The target was phosphinothricin N-acetyltransferase from Bacillota.

Target sequence: MEFRLAKKSDAKRLLEIYKPYVEKTAITFEYEVPTIAEFEKRIEKIGSRYPYIVAIENDKIIGYAYAGAYRERAAYDWVVELSIYLDENERQHGAGSALYQKLLTALSALNYQRAYACITYPNPASVAFHKKFGFEQIGLFPKAGYKFEQWYGIVWLERSLQTTDKVSEIKLLTDLSENELEKILAN

Starting minibinder sequence: MLNPDQQILFEAFLAYAREFGAEAFREYMRKLISGEILSPVKDDVSDEELAYIAQKVDEELAK

Predicted starting complex, target first:
Amino acid sequence: MEFRLAKKSDAKRLLEIYKPYVEKTAITFEYEVPTIAEFEKRIEKIGSRYPYIVAIENDKIIGYAYAGAYRERAAYDWVVELSIYLDENERQHGAGSALYQKLLTALSALNYQRAYACITYPNPASVAFHKKFGFEQIGLFPKAGYKFEQWYGIVWLERSLQTTDKVSEIKLLTDLSENELEKILAN
Amino acid sequence: MLNPDQQILFEAFLAYAREFGAEAFREYMRKLISGEILSPVKDDVSDEELAYIAQKVDEELAK
Repeated sequence: MEFRLAKKSDAKRLLEIYKPYVEKTAITFEYEVPTIAEFEKRIEKIGSRYPYIVAIENDKIIGYAYAGAYRERAAYDWVVELSIYLDENERQHGAGSALYQKLLTALSALNYQRAYACITYPNPASVAFHKKFGFEQIGLFPKAGYKFEQWYGIVWLERSLQTTDKVSEIKLLTDLSENELEKILAN
Repeated sequence: MLNPDQQILFEAFLAYAREFGAEAFREYMRKLISGEILSPVKDDVSDEELAYIAQKVDEELAK
């Protein structure tokens, strides 16, 4: 299994993975599957600032994970929100764990302080998955999204990305050396 | 005996079962094991291991 940063040209394949989550689940609150052109723009915008990582098995992307801004105002800049999607037909690869380990390591190296995950409630399997990576539940919004003619809650999970609360200047993704990035993605 | 990762799953499933009841828990587990529920946990944890943890939750609820 190989890992790399996402490219704009991955959009079609990432959408193939994402589409069943949009159409069949409330894991995402998006109603319509984005166009390839729209998804290309998302990959470029997010990936220009945040780690956006794809997992590849047998020359095929089987999952992806990325970070994004938690909120707009500058005081939030050290906090990120994570997203992960795995091909529904690919199981027992360990791709989800490997993607999150690499994503969290990269975010720590960039001097981000905290990661949030926003999970549709209830979802004990996803809560357990995040707790395995050191997340703790910090809140529940019992009616946060409306989809499929029903209300869904969300739970917020959080972990620290550093050992101290003293902040350092956030690094650009391009400030990681090629060797640093290769080490993160290789392990 | 549950290893640490299994213990995390067990505690989350037990909390769900205590909140929503044993019948809802069994239906959730059936959907998770069948693949009707999409979850990254299915990438790391076998259907047999999920069934084993579900059994341990049921045993705890019976106490």

All structures and outcomes described here were computed from models of the binding interface, and none was measured.

The first variant introduced Ile8Phe+Phe20Met+Ile33Val into the starting binder. Ile8 had rested against target Ala128 and Lys131, Phe20 had contacted target Tyr121 and Pro122, and Ile33 had grazed target Arg91. Predicted binding was far worse. The binder could not be placed reliably, so no new contacts could be assigned and no single substitution blamed.

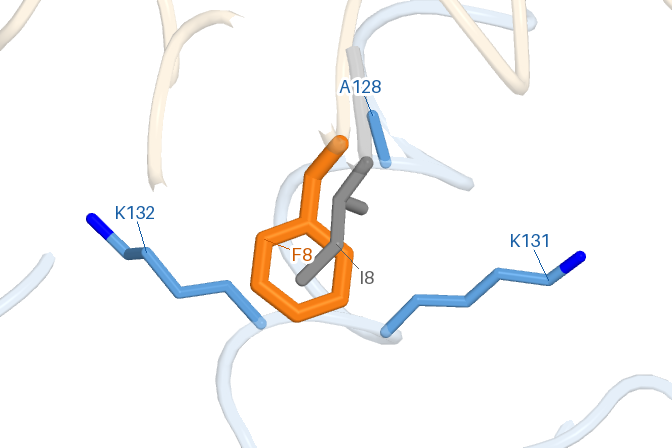
Binder substitution Ile8Phe, with the old side chain in gray, the new one in orange, and target Ala128, Lys131 and Lys132 in blue. In every panel, a dashed line is a polar contact in that particular model; the text follows the consensus of the predictions, so the two can differ.

Ala12Val+Pro40Val altered a helix 1 residue facing target Pro124 and Ala128 and a helix 3 residue touching target Phe129. This variant was predicted to bind better and became the current lead. Val12 additionally reached target Val127 and Lys131, Val40 added target Leu86, and binder Leu38 picked up target Pro20. The branched side chains probably covered more nonpolar surface, although their contributions were not separated.

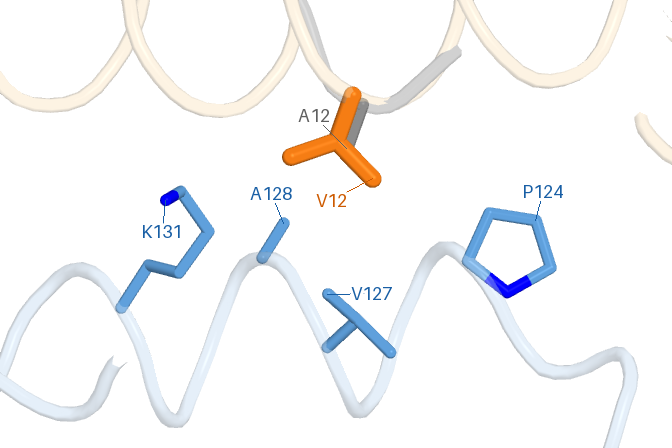
Ala12Val beside target Pro124, Val127, Ala128 and Lys131.

In Ile8Val+Leu38Pro, binder Ile8 had adjoined target Ala128 and Lys131, while Leu38, in a loop, had spanned target Pro20, Tyr21, Thr25 and Glu88. The variant was predicted to bind worse than the current lead. Val8 kept the same partners, but Pro38 retained only Tyr21 and Thr25, suggesting that proline lacked the reach to cover this patch.

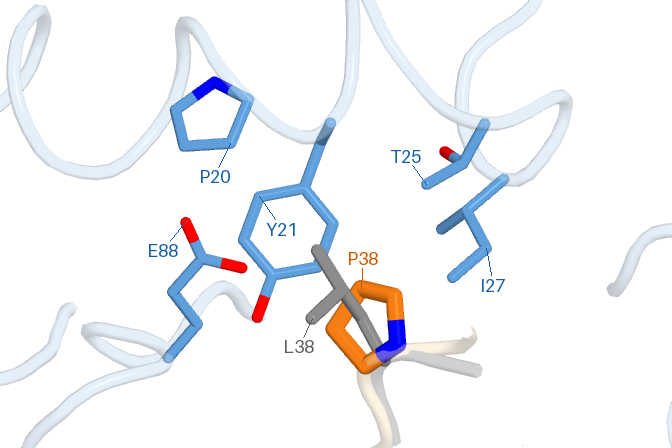
Leu38Pro with target Pro20, Tyr21, Thr25, Ile27 and Glu88.

Tyr16Ile+Glu19Arg+Asp44Glu changed both helix 1 and helix 3. Tyr16 had lain against target Pro122 and Pro124, Glu19 had hydrogen-bonded to target Tyr121, and Asp44 had formed a hydrogen bond to target Ser97 and a salt bridge to target Lys132. Binding was predicted to be far worse. Ile16 traded Pro122 for Tyr121, and Arg19 lost the hydrogen bond. Glu44 preserved its polar links and added contact with target Gly94 and Phe129, so the helix 1 changes seemed the likelier cause. Aromatic rings often sit well against proline.

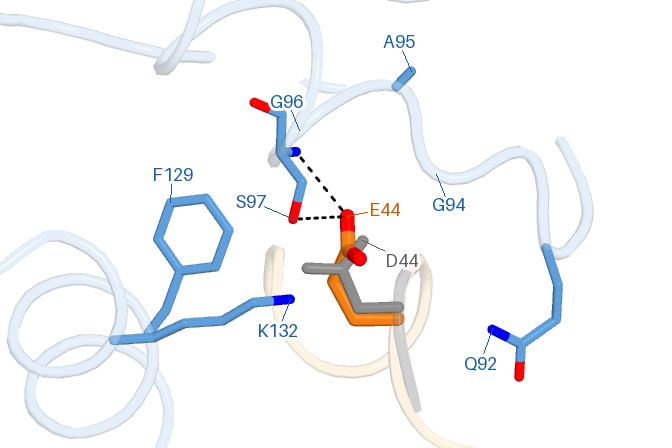
Asp44Glu with target Gln92, Gly94, Ala95, Gly96, Ser97, Phe129 and Lys132.

Asp5Glu+Ser39Asn replaced a helix 1 residue touching target Lys132 and a loop residue in marginal contact with target Ala125 and Ser126. The prediction was for worse binding. Glu5 stayed against Lys132, while Asn39 contacted Ala125 and hydrogen-bonded to target Asn123. These contacts did not explain the decline.

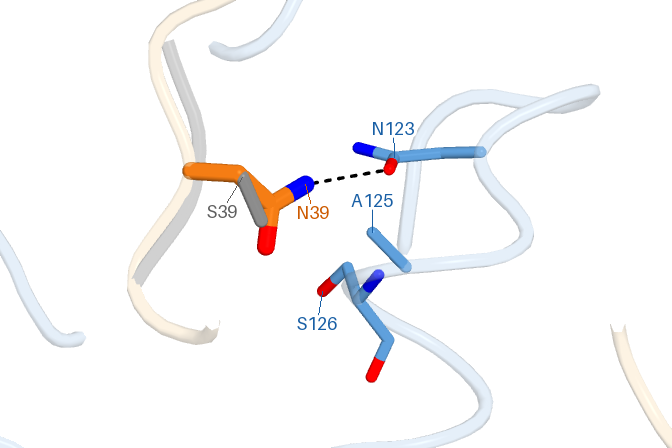
Ser39Asn near target Asn123, Ala125 and Ser126.

Asp43Asn was tested alone. In helix 3, Asp43 had touched target Leu86 and hydrogen-bonded along the target backbone from Gln92 to Gly96. Predicted binding was essentially unchanged, and the current lead was retained. Asn43 formed a similar network that extended to target Glu90, while binder Lys42 and Val45 lost their backbone hydrogen bonds to Gln92. A negative charge therefore appeared dispensable at this position.

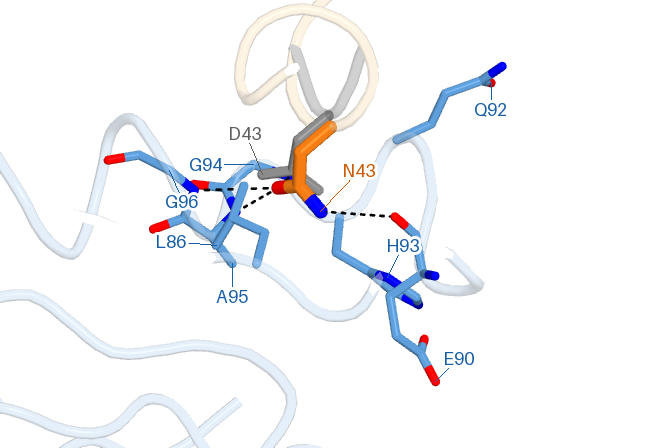
Asp43Asn with target Leu86, Glu90 and Gln92 through Gly96.

The variant Asp5Gly+Phe13Asn+Ser39Thr followed. Binder Asp5 had contacted target Lys132, Phe13 had covered target Pro124 and Ala125, and Ser39 had skimmed Ala125 and Ser126. It was predicted to bind far worse. Gly5 made no lasting contact, Asn13 only brushed Pro124, and Thr39 settled against Ala125. Several hydrogen bonds to target Gln92 also disappeared. Removing an aromatic ring from a nonpolar surface was a plausible cause, and glycine may also have weakened helix 1.

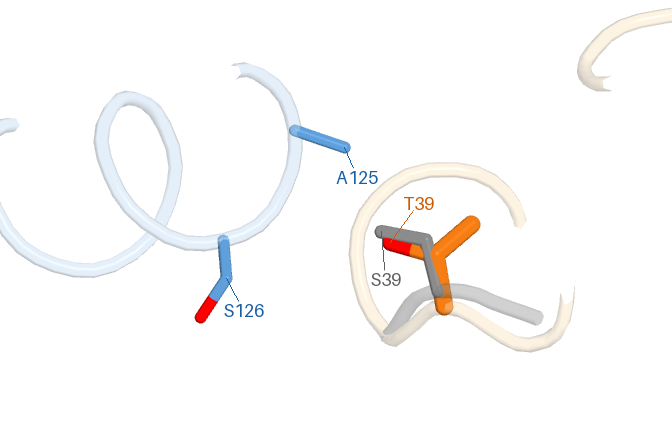
Ser39Thr next to target Ala125 and Ser126.

Tyr28Leu changed a helix 2 residue that had leaned on target Pro124 and hydrogen-bonded to the backbone of target Ala125. With this substitution alone, the binder was predicted to bind far worse. Leu28 still touched Pro124 but had no hydroxyl for the hydrogen bond. Nonpolar contact alone apparently could not replace tyrosine's ring and polar tip.

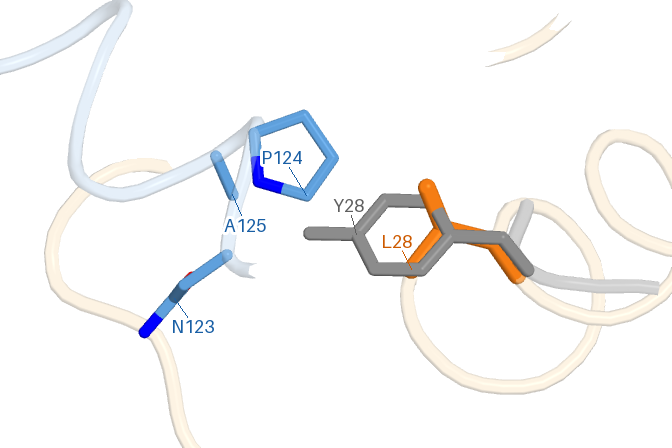
Tyr28Leu with target Asn123, Pro124 and Ala125.

Asp5Glu+Tyr28Met+Asp43His revisited the binder residues that met target Lys132, Pro124 and Ala125, and the Gln92 to Gly96 backbone, respectively. Far worse binding was predicted. Glu5 gained a salt bridge to Lys132, but Met28, like leucine, lost the bond to Ala125. His43 bonded to the backbone of target Asp87 and Glu90 and gave up Ala95 and Gly96. Given the result for Tyr28Leu, loss of the tyrosine could have accounted for much of the decline.

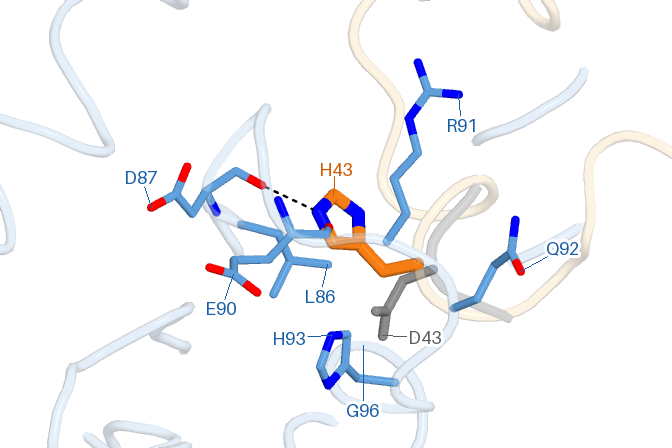
Asp43His with target Leu86, Asp87, Glu90, Arg91, Gln92, His93 and Gly96.

In Asp5Val+Tyr16Val+Leu38Tyr, the original binder residues had contacted target Lys132, the Pro122 and Pro124 pair, and the patch around Tyr21, respectively. This combination was predicted to bind far worse, and no dependable binding arrangement emerged. The cause was unresolved, although the result agreed with the earlier decline when the Tyr16 ring was removed.

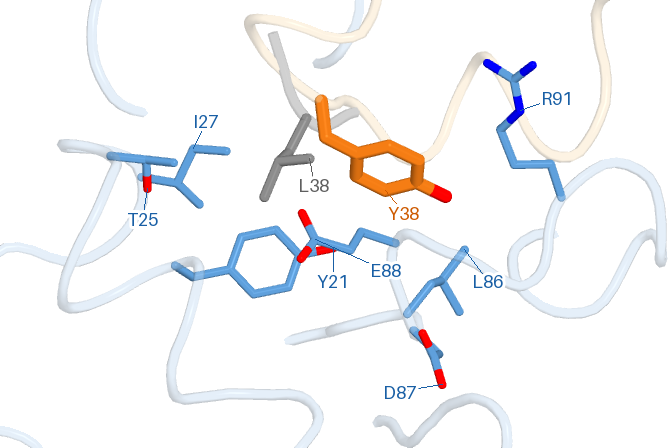
Leu38Tyr with target Tyr21, Thr25, Ile27, Leu86, Asp87, Glu88 and Arg91.

Leu32Arg+Ile33Phe altered neighbors in helix 2, where Leu32 had rested on target Ala125 and Ile33 had lightly touched target Arg91. Relative to the current lead, predicted binding was far worse. Arg32 scarcely reached Ala125, and Phe33 had no persistent partner. Binder Phe13 and Tyr28 also lost their interactions with Ala125, despite some new contacts in helix 3. The added charge or bulk may have unsettled the hydrophobic cluster around this small target residue.

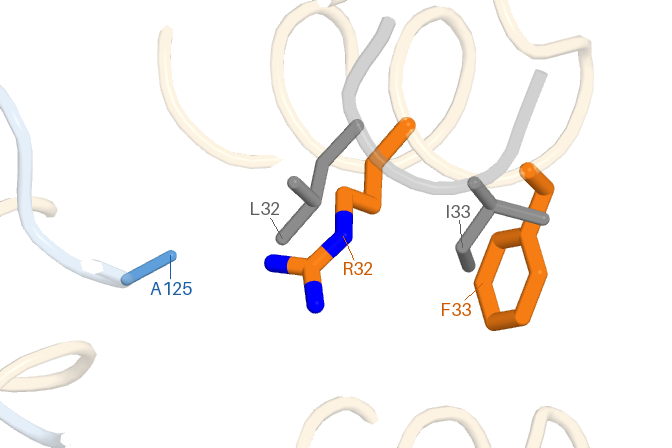
Leu32Arg+Ile33Phe near target Ala125.

Ser46Ala removed the hydroxyl from a binder loop residue at the fringe of target Gln92. The variant was predicted to bind about as well as the current lead and was not carried forward. Ala46 remained just as peripheral, suggesting that the hydroxyl contributed little.

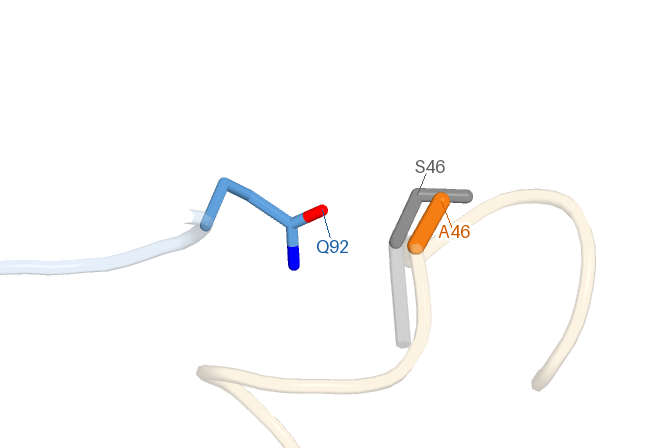
Ser46Ala beside target Gln92.

Val41Leu lengthened a helix 3 side chain that had contacted target Ala125. Better binding was predicted, and this variant became the current lead. Leu41 kept Ala125 and also reached target Phe129. Elsewhere, binder Leu9 gained target Lys132, while a few interactions, including that of binder Leu38 with target Pro20, lapsed. The extra reach probably filled nonpolar space beside the Phe129 ring.

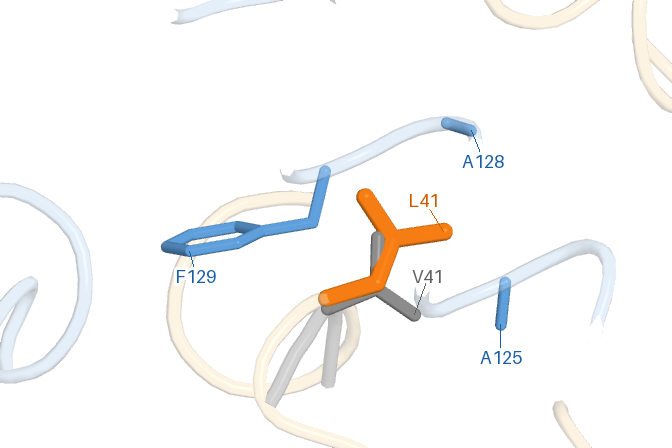
Val41Leu with target Ala125, Ala128 and Phe129.

In Ile8Val+Leu9Glu+Leu38Glu, binder Ile8 had touched target Lys131 and Lys132, Leu9 had touched Ala128 and Lys132, and Leu38 had covered Tyr21, Thr25 and Glu88. The variant was predicted to bind worse. Val8 kept its partners, while Glu9 formed a salt bridge to Lys132 but left Ala128. Glu38 paired with target Arg91, but lost Thr25 and sat near the similarly charged Glu88. The new salt bridges apparently failed to offset the repulsion and lost hydrophobic contact.

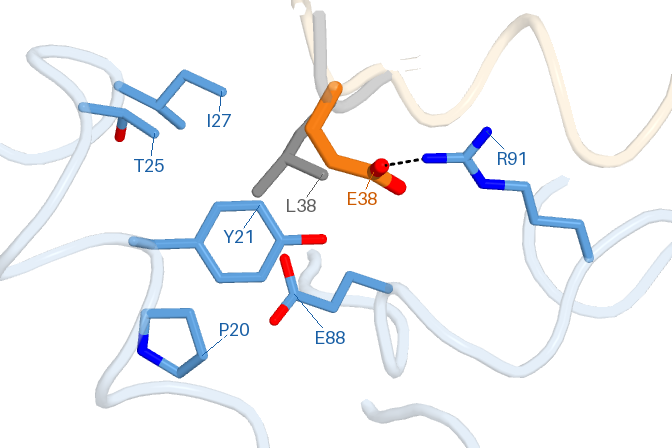
Leu38Glu with target Pro20, Tyr21, Thr25, Ile27, Glu88 and Arg91.

Glu11Asp+Ala15Glu+Asp43Ser changed two helix 1 residues with no consistent target partners, along with Asp43, which had touched target Leu86 and bonded to the Gln92 to Gly96 backbone. This variant was predicted to bind better and became the current lead. Asp11 and Glu15 stayed clear of the target. Ser43 lost the Leu86 contact but paired backbone to backbone with Gln92, His93 and Gly94 and bonded to Gly96. Binder Lys42 also paired with the Gln92 backbone. The smaller serine may have let the main chains align more closely, though indirect effects from helix 1 could not be excluded.

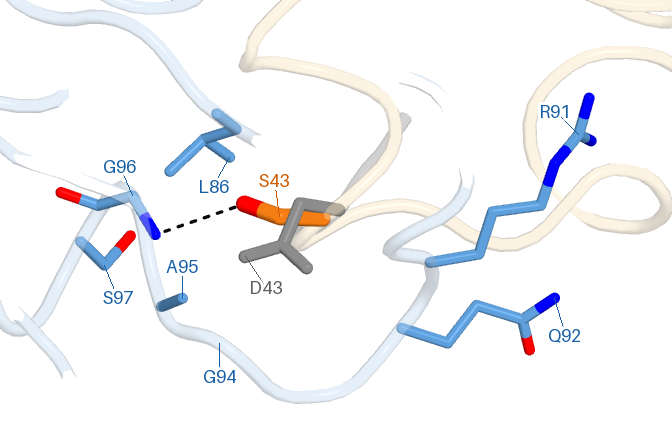
Asp43Ser with target Leu86, Arg91, Gln92, Gly94, Ala95, Gly96 and Ser97.

The best design overall carried Glu11Asp+Ala12Val+Ala15Glu+Pro40Val+Val41Leu+Asp43Ser. It was predicted to bind far better than the starting binder, with a confidently modelled interface.

Final sequence: MLNPDQQILFDVFLEYAREFGAEAFREYMRKLISGEILSVLKSDVSDEELAYIAQKVDEELAK

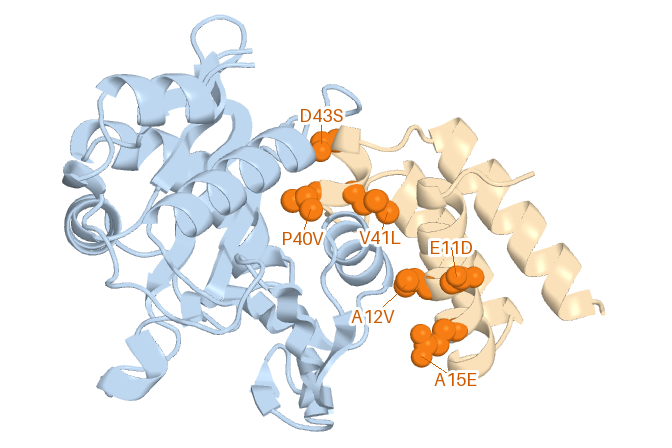
The final complex, with the target in pale blue, the binder in pale orange, and side chains that differ from the start as orange spheres.

For this target, the predictions favored hydrophobic coverage of the surface from Tyr121 to Phe129. The binder supplied aromatic rings at positions 13, 16 and 20, valine at 12 and 40, and leucine at 9, 32 and 41, with another leucine at 38 covering the patch around target Tyr21. The clearest evidence, from single substitutions, supported tyrosine at 28, bonded to the target Ala125 backbone, and leucine at 41, reaching target Phe129. The other preferences rested on combined substitutions.

Along the target loop from Gln92 to Gly96, the predictions favored backbone hydrogen bonding with a small polar residue at binder position 43, where charge was not required. Binder Asp44 and Asp47 maintained salt bridges to target Lys132 and Arg91. Changes to avoid included removing the aromatic rings, placing charges at binder positions 9, 32 or 38, and trading hydrophobic contact for additional salt bridges.